# Reshaping an antibody against a Neorhizobium DUF982 protein

We begin with an antibody Fv that rests its third heavy-chain loop, and the region around its second light-chain loop, against a strand and adjoining turn of a DUF982 domain-containing protein from Neorhizobium. All the structures and binding outcomes we discuss are computer predictions rather than measurements.

Here is the target: MFDPKRWRRPVVYEDENGLRRKVSSTEQASDILTSSWPVNSGEEFLRAHAIFLEVMSGSRPVAEARAAFLRAAEEADLDISGN

And here is the starting design: VH: QVQLVESGAEVKKPGSSVKVSCKASGGSLRNQVISWVRQAPGQGPEWMGGIIQIHDLIKYAPKFQGRVTITADDFAGTVYMELSSLRSEDTAMYYCAKGVKYTGSWLINVWGKGTTVTVSS VL: QSVLTQPPSVSAAPGQKVTISCSGSSSNIGSNDVSWYQQLPGTAPKLLIYDDDIRRSGIPDRFSGSKSGTSATLGITGLQTGDEADYYCGTGGGSSFFSVVFGGGTKLTVL

In silico complex, binder last:
């Protein structure tokens, strides 16, 4: 059974396109960083990619993926207040 | 917000070609899906094709395959659409547009101002 | 591919409610999210609703969307004269990347 590494508390934000996103798993976060992110570089952006890979492989706690996503979102100047 | 601006209106003869450019104010087009959509008078929009530069990926609607060519100039920050073998039914408003994938489906997020192409003898 | 069917026109008085239908098939509306676009006279279309029923930021809640099977509906309540426009449904077209299939459009008149 595939494990998307679900988050207990989703992240909800408005993306750079004005569309509301709800992120409930590490798999979803990874897809967003890969295909729908406002930048393609940055320290937190790259760190989040690395953390997501480790979480998906089972070598890191899932909670670290949520935190990494929030740091990457702040770096990209996305409004993640309320998360 | 990103605004998309097409080149100016053109009047063309049947059998010729037209090349329309598209630029963004306030951002790069490299990591964006830029689509071309046309709208003939009194009709609905019609997707013609699209490009995403960083993945070197271009797709065309079957109806326009062979007549439409979409290119980009990274240095100029510009995407182009060329439509060849023009006919009177190609008279339409042509838009460049920003496509977005949302939960596995595509939509048009931002439309340019549009430019008219008129094909007449 | 251009198989999304909309009524050509609808009308209602200010303050009333109107619905605009969009009929498709299992290969488009049945398998993809529906988006709705408003085109005010002389302007480019703009996105109103995505993912069947989510309003774009800044769109009043009197605009709503829904989908059942292979049909989608745009609802507009509290009609205002400024709502007079052409409305288009759109969806992924069953072909792969980037493509969007649009309806033929519905002209809304507020009388």
């Amino acid at each position: 059974m595939f494990d998307p590494k679900r988050w207990r508390r989703p992240v909800v934000y408005e993306d750079e396109n004005g569309l509301r996103r709800k992120v409930s798993s590490t798999e979803q976060a990874s897809d967003i960083l890969t295909s729908s992110w406002p930048v393609n570089s940055g320290e937190e952006f790259l760190r989040a990619h690395a953390i997501f890979l480790e979480v998906m492989s089972g070598s890191r706690p899932v909670a670290e993926a949520r935190a990494a996503f929030l740091r990457a979102a702040e770096e990209a100047d996305l409004d993640i207040s309320g998360n | 917000q990103v605004q998309l601006v097409e080149s100016g209106a053109e009047v063309k003869k049947p059998g010729s070609s037209v090349k329309v450019s598209c630029k963004a104010s306030g951002g790069s087009l490299r990591n964006q899906v830029i689509s071309w959509v046309r709208q003939a008078p009194g009709q609905g929009p019609e997707w013609m094709g699209g490009i995403i530069q960083i993945h070197d990926l271009i797709k065309y609607a079957p109806k326009f395959q062979g007549r439409v060519t979409i290119t980009a100039d990274d240095f100029a920050g510009t995407v182009y659409m060329e439509l060849s073998s023009l006919r009177s039914e190609d008279t339409a408003m042509y838009y460049c547009a920003k496509g977005v994938k949302y939960t596995g489906s595509w939509l048009i997020n931002v439309w340019g101002k549009g430019t008219t192409v008129t094909v007449s003898s | 591919q251009s198989v999304l069917t909309q009524p050509p026109s609808v009308s209602a008085a200010p303050g009333q409610k109107v619905t605009i239908s969009c009929s498709g098939s299992s290969s488009n509306i049945g398998s993809n999210d529906v988006s709705w676009y408003q085109q005010l006279p002389g302007t480019a279309p703009k996105l109103l609703i995505y993912d069947d029923d989510i309003r774009r930021s800044g769109i009043p809640d009197r605009f709503s969307g829904s989908k059942s099977g292979t049909s989608a509906t745009l609802g507009i309540t509290g009609l205002q004269t400024g709502d007079e426009a052409d409305y288009y449904c759109g969806t992924g077209g069953g072909s792969s990347f980037f493509s969007v299939v649009f309806g033929g459009g519905t002209k809304l008149t507020v009388l």

Antibody residues carry HC or LC, for heavy or light chain, and are numbered sequentially along each chain; unlabelled residues belong to the target. HC Lys98, HC Asn109 and LC Arg56 hydrogen-bond to Asn17. HC Val100, HC Tyr102 and LC Tyr50 gather around Leu19, and HC Lys101 makes a backbone hydrogen bond to Arg21. This design is our reference until a mutant beats it.

## 1. HC Q32L, HC Y102F, LC S57L

HC Tyr102 lies along Leu19, Arg20 and Arg21, hydrogen-bonding to the Arg20 backbone. HC Gln32 grazes Asn17, and LC Ser57 grazes Glu14 and Gly18. Introduced together, these mutations are a large setback for predicted binding. No reliable pose emerges. All three remove polar groups, but we cannot tell which matters.

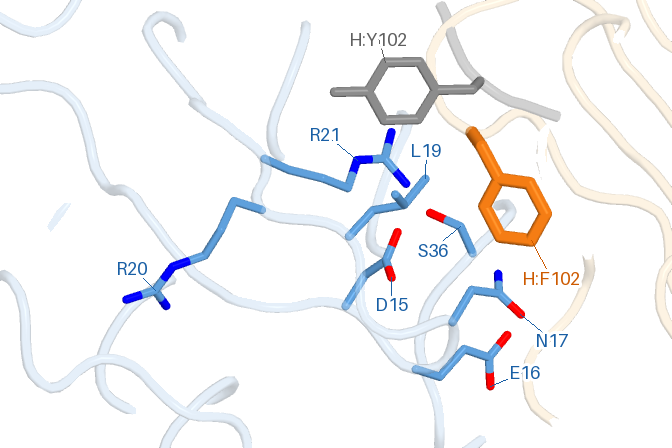
HC Y102F near Leu19, Arg20 and Arg21, with the old side chain gray, the new one orange and target residues blue. Here and below, any dashes link polar atoms that lie close in one sampled model; some don't hold up in repeat predictions, and the text doesn't count them.

## 2. HC Y102L, HC N109F, LC R56L

Let's talk about replacing HC Tyr102 along with HC Asn109 and LC Arg56, which both hydrogen-bond to the Asn17 backbone. The combination is predicted to hurt binding. Its placement is uncertain, though hydrophobic replacements could plausibly leave that backbone short of partners.

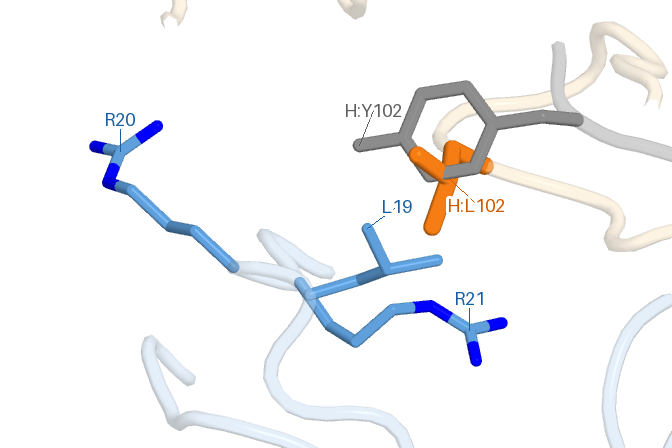
HC Y102L beside Leu19, Arg20 and Arg21.

## 3. HC K98S, HC Y102V, LC Y50F, LC R56E

HC Lys98 and LC Arg56 hydrogen-bond to Asn17, and both tyrosines to the Arg20 backbone. Due to these mutations, the modelled interaction is severely undermined. Again we have no trustworthy pose. Removing positive charges and adding a negative one may be costly near Glu14 and Glu16.

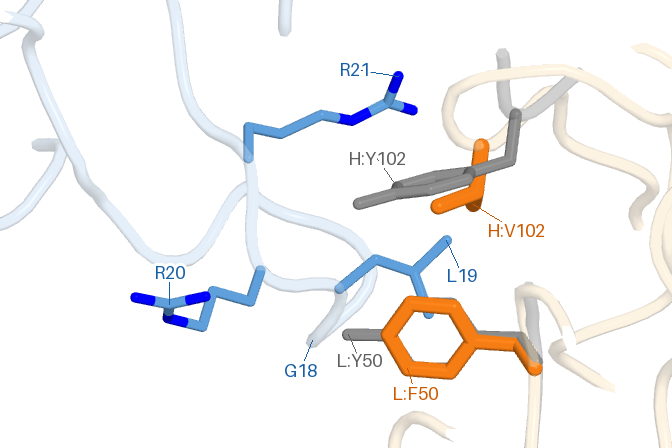
HC Y102V and LC Y50F, laid onto the earlier design's pose, near Leu19 and Arg20.

## 4. HC V33A, HC Y102V, LC D53S

HC Tyr102 spans Leu19 to Arg21, while HC Val33 and LC Asp53 have no lasting contact. This form is predicted to grip the target more tightly, and becomes our reference.

HC Val102 rests on Arg21 alone, so the tyrosine is dispensable here, and LC Ser53 stays clear. HC Lys98 loses its bond to Asn17, and HC Val100 leaves Asn17 and Leu19. But the first heavy-chain loop now engages. HC Ala33 pairs backbones with Ser35, HC Asn31 reaches Leu33 and Thr34, and HC Ser28 bonds to Asn40. The smaller alanine may let this loop approach, though no mutation is isolated.

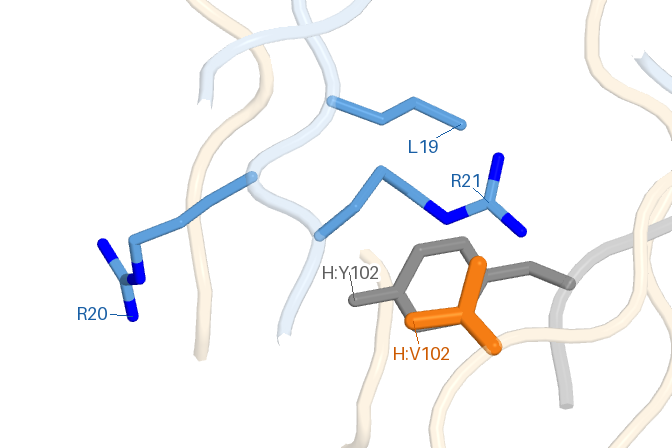
HC Y102V next to Leu19, Arg20 and Arg21.

## 5. HC R30Y, HC H55L, HC N109A, LC I54E

HC Arg30 brushes Asn40, HC His55 touches and hydrogen-bonds to Thr34, and HC Asn109 now leans on Asn17 and Leu19. LC Ile54 makes no steady contact. Set against the reference, this mutant has superior predicted binding, so we carry all four mutations forward.

HC Leu55 still meets Thr34, HC Ala109 still meets Asn17, and HC Val100 regains Leu19. HC Tyr30 only brushes Asn40, and LC Glu54 stays clear. Perhaps leucine suits the threonine's methyl group and alanine makes room near Leu19.

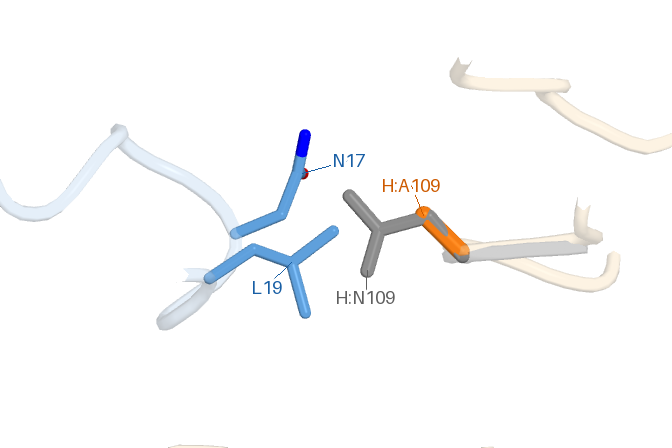
HC N109A beside Asn17 and Leu19.

## 6. HC A33Y, HC V100N, LC R56Y

HC Ala33 pairs with Ser35. HC Val100 and LC Arg56 both cover Leu19, the arginine also touching Gly18 and bonding to the Asn17 backbone. Should the binder carry these mutations, its predicted affinity will fall sharply. No dependable pose results; disturbing both neighbours of Leu19 is one possible cause.

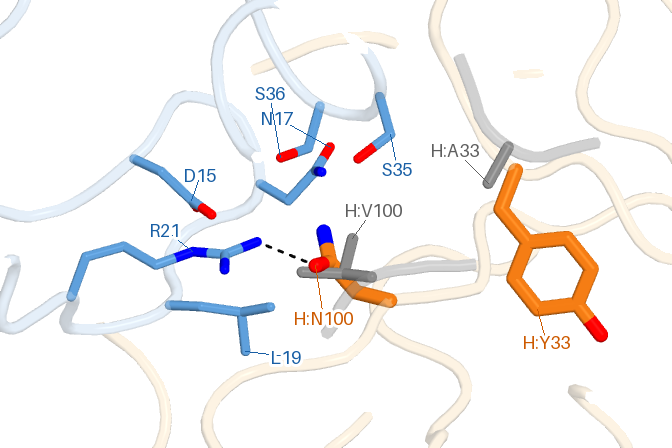
HC V100N and HC A33Y with Asn17, Leu19, Ser35 and Ser36.

## 7. HC N31A, HC I54V, LC Y50F

HC Asn31 hydrogen-bonds to the backbones of Leu33 and Val39, and pairs its own backbone with Ser35 and Ser36. HC Ile54 touches Thr34, and LC Tyr50 bonds to the Arg20 backbone. In this binder, the trio is a setback for predicted binding.

HC Ala31 makes only backbone bonds, to Ser36 and Trp37, and HC Ser28 loses its bond to Asn40. HC Val54 still touches Thr34, while LC Phe50 keeps Leu19 but has no hydroxyl for Arg20. The missing side-chain hydrogen bonds probably contribute.

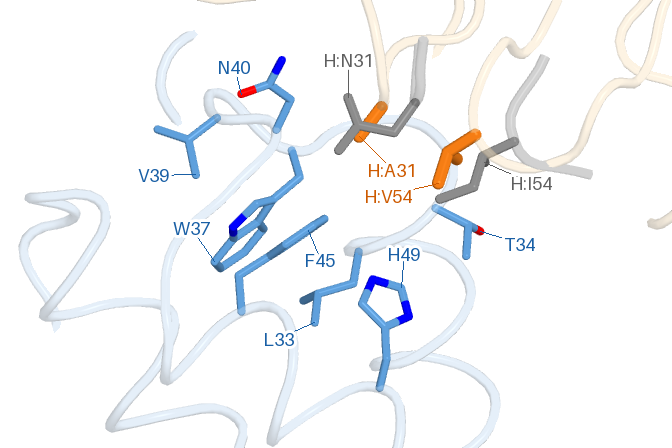
HC N31A and HC I54V among Leu33, Thr34, Trp37 and Val39.

## 8. HC I54N, HC V100A, HC K101Y

Now consider HC Ile54 on Thr34, HC Val100 on Leu19, and HC Lys101 with its backbone bond to Arg21. Changing them this way hurts predicted binding badly. HC Tyr101 keeps that bond, and HC Asn54 even adds one to Thr34. But HC Ala100 hardly reaches Leu19, and LC Arg56 slips off it, suggesting that the extra bond cannot repay lost hydrophobic cover.

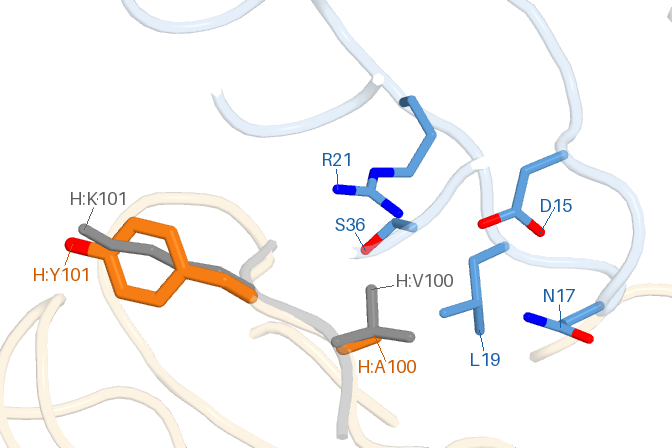
HC V100A and HC K101Y near Leu19, Arg21 and Ser36.

## 9. HC Y30E, HC A33Y, HC V102T

HC Tyr30 skims Asn40, HC Ala33 pairs with Ser35, and HC Val102 rests on Arg21. With these mutations, the computed interaction is undermined. HC Glu30 gains a bond to Asn40 and HC Tyr33 preserves the pairing, but HC Thr102 scarcely touches Arg21. Threonine, though valine's size, may be too polar for the arginine's hydrocarbon stem.

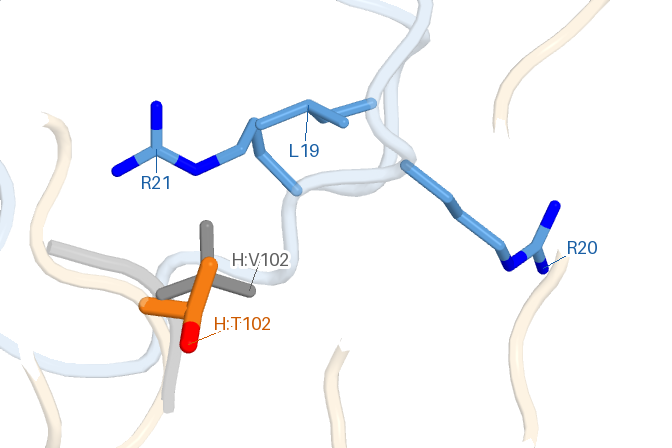
HC V102T alongside Leu19, Arg20 and Arg21.

## 10. HC Q32N, HC A33T, HC I54P, HC W106E

HC Gln32 bonds to the Trp37 backbone, HC Ala33 pairs with Ser35, HC Ile54 touches Thr34, and HC Trp106 grazes Ser35. This form is expected to grip about as tightly, and the reference stays.

The first three positions keep their partners, while HC Glu106 loses touch. HC Thr33 adds a bond to Ser35 and HC Asn31 gains one to Trp37, but the latter's bonds to Ser35 and Val39 go. Gains and losses seem to cancel.

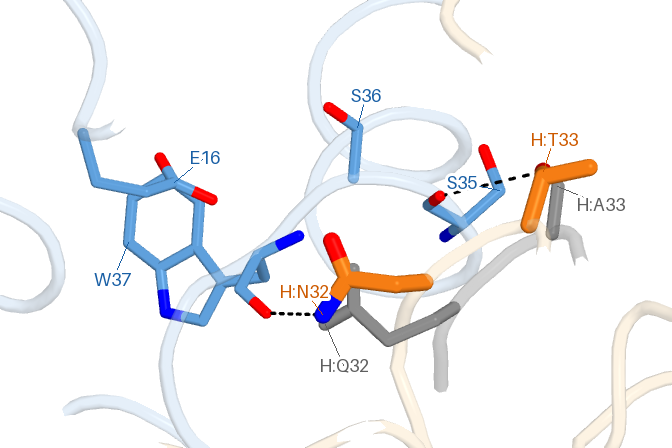
HC Q32N and HC A33T against Ser35, Ser36 and Trp37.

## 11. HC K98R, HC V100G, LC S57T

HC Lys98 now forms a salt bridge with Glu16, HC Val100 covers Leu19, and LC Ser57 bonds to Glu14 and Gly18. Against the reference, this mutant's predicted binding is far inferior. HC Arg98 and LC Thr57 preserve those links, but HC Gly100 loses contact and HC Ala109 leaves Asn17. Although HC Val102 reaches Leu19, glycine is the likely suspect, removing bulk and perhaps loosening the loop.

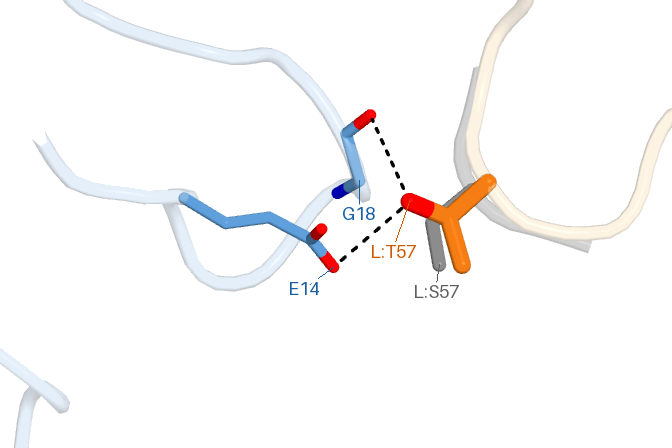
LC S57T beside Glu14 and Gly18.

## 12. HC I52L, HC V100F, HC L107V

HC Val100 sits on Leu19, which HC Leu107 grazes, and HC Ile52 skims Thr34 and Ser35. Should the binder take these mutations, its predicted affinity will hold roughly steady, so we keep the reference.

HC Phe100 spreads over Asn17, Leu19 and Ser36, and HC Leu52 settles onto Thr34 and Ser35. HC Val107 loses contact, however, and the Glu16 salt bridge and the packing of HC Val102 and HC Ala109 disappear. The ring apparently fits at its neighbours' expense.

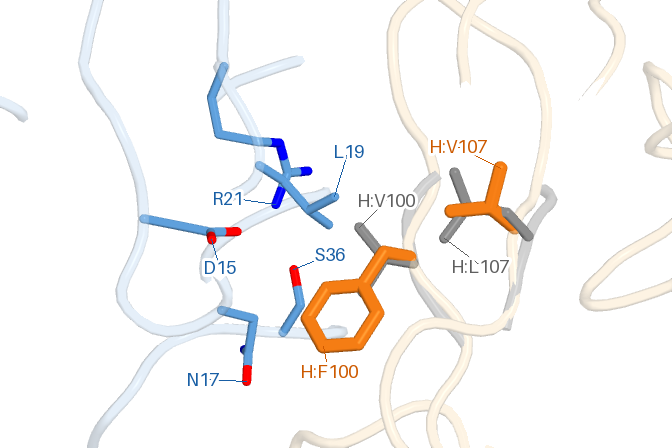
HC V100F and HC L107V near Asn17, Leu19 and Ser36.

## 13. HC I52S, HC W106L, LC R56H

HC Ile52 and HC Trp106 lightly touch Ser35, while LC Arg56 bonds to Asn17 and lies across Gly18 and Leu19. Together, these mutations are a major setback for modelled binding. LC His56 keeps the bond but misses Leu19. Both heavy-chain replacements leave Ser35, and HC Asn31 loses its bonds to Leu33 and Ser35. Smaller side chains may weaken both patches at once.

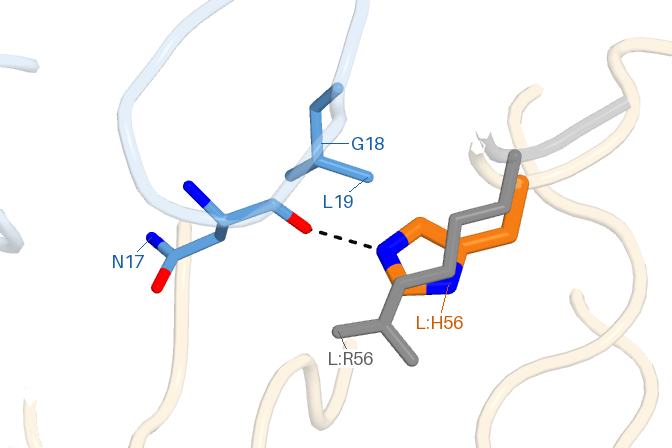
LC R56H next to Asn17, Gly18 and Leu19.

## 14. HC S28M, HC I52L, LC R56H, LC S57M

Let's turn to HC Ser28 and LC Ser57, which bond to Asn40 and Glu14 respectively, along with HC Ile52 near Ser35 and LC Arg56 across Leu19. The mutant is predicted to hurt binding. Here LC His56 keeps the arginine's contacts and HC Leu52 meets Ser35, though HC Leu55 leaves Thr34. The methionines touch the target without the serines' hydrogen bonds, a plausible reason for the decline.

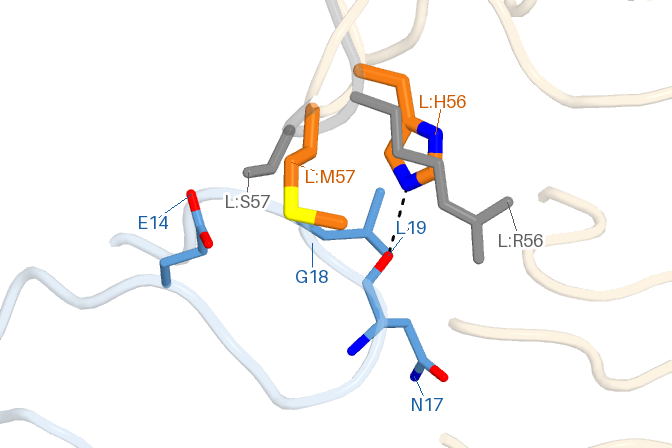
LC R56H and LC S57M along Glu14, Asn17, Gly18 and Leu19.

## 15. HC I54L, HC G99T, HC T103D

HC Ile54 touches Thr34, HC Gly99 grazes Ser35, and HC Thr103 has no steady partner. Due to these mutations, the predicted interaction is reinforced, and we have a new reference. The replacements make much the same contacts; HC Ile52 closes onto Ser35, while HC Val100 leaves Leu19. The contacts do not readily explain the gain.

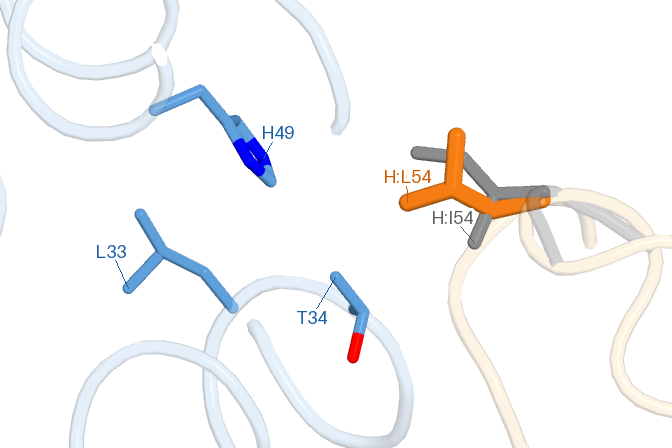
HC I54L near Leu33, Thr34 and His49.

## What this target wants

The best design combines mutants 4, 5 and 15, and is predicted to bind far better than the start, with a confidently modelled interface.

Here is its sequence: VH: QVQLVESGAEVKKPGSSVKVSCKASGGSLYNQAISWVRQAPGQGPEWMGGIIQLLDLIKYAPKFQGRVTITADDFAGTVYMELSSLRSEDTAMYYCAKTVKVDGSWLIAVWGKGTTVTVSS VL: QSVLTQPPSVSAAPGQKVTISCSGSSSNIGSNDVSWYQQLPGTAPKLLIYDDSERRSGIPDRFSGSKSGTSATLGITGLQTGDEADYYCGTGGGSSFFSVVFGGGTKLTVL

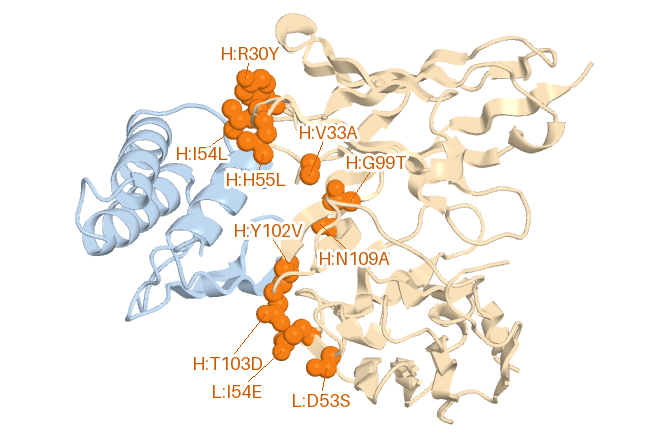
The final complex, with the target pale blue, the binder pale orange and side chains that differ from the start as orange spheres.

The predictions favor holding two patches, though our grouped mutations make each preference an inference. From Leu33 to Asn40, they favor hydrogen-bonding side chains at HC Ser28 and HC Asn31, a small residue at HC 33 beside Ser35, and aliphatic residues at HC 52, 54 and 55 against Thr34 and Ser35.

From Glu14 to Arg21, they favor the hydroxyls of LC Tyr50 and LC Ser57, the long side chain of LC Arg56, compact HC Ala109, and nonpolar HC Val102 beside the backbone bond from HC Lys101. HC 100 seems to need hydrophobic bulk of at least valine's size, even though it ends up against Ser36.

They argue against shrinking HC 100 or making it polar, placing tyrosine at HC 33, replacing LC Arg56, and trading the polar anchors for hydrophobic side chains.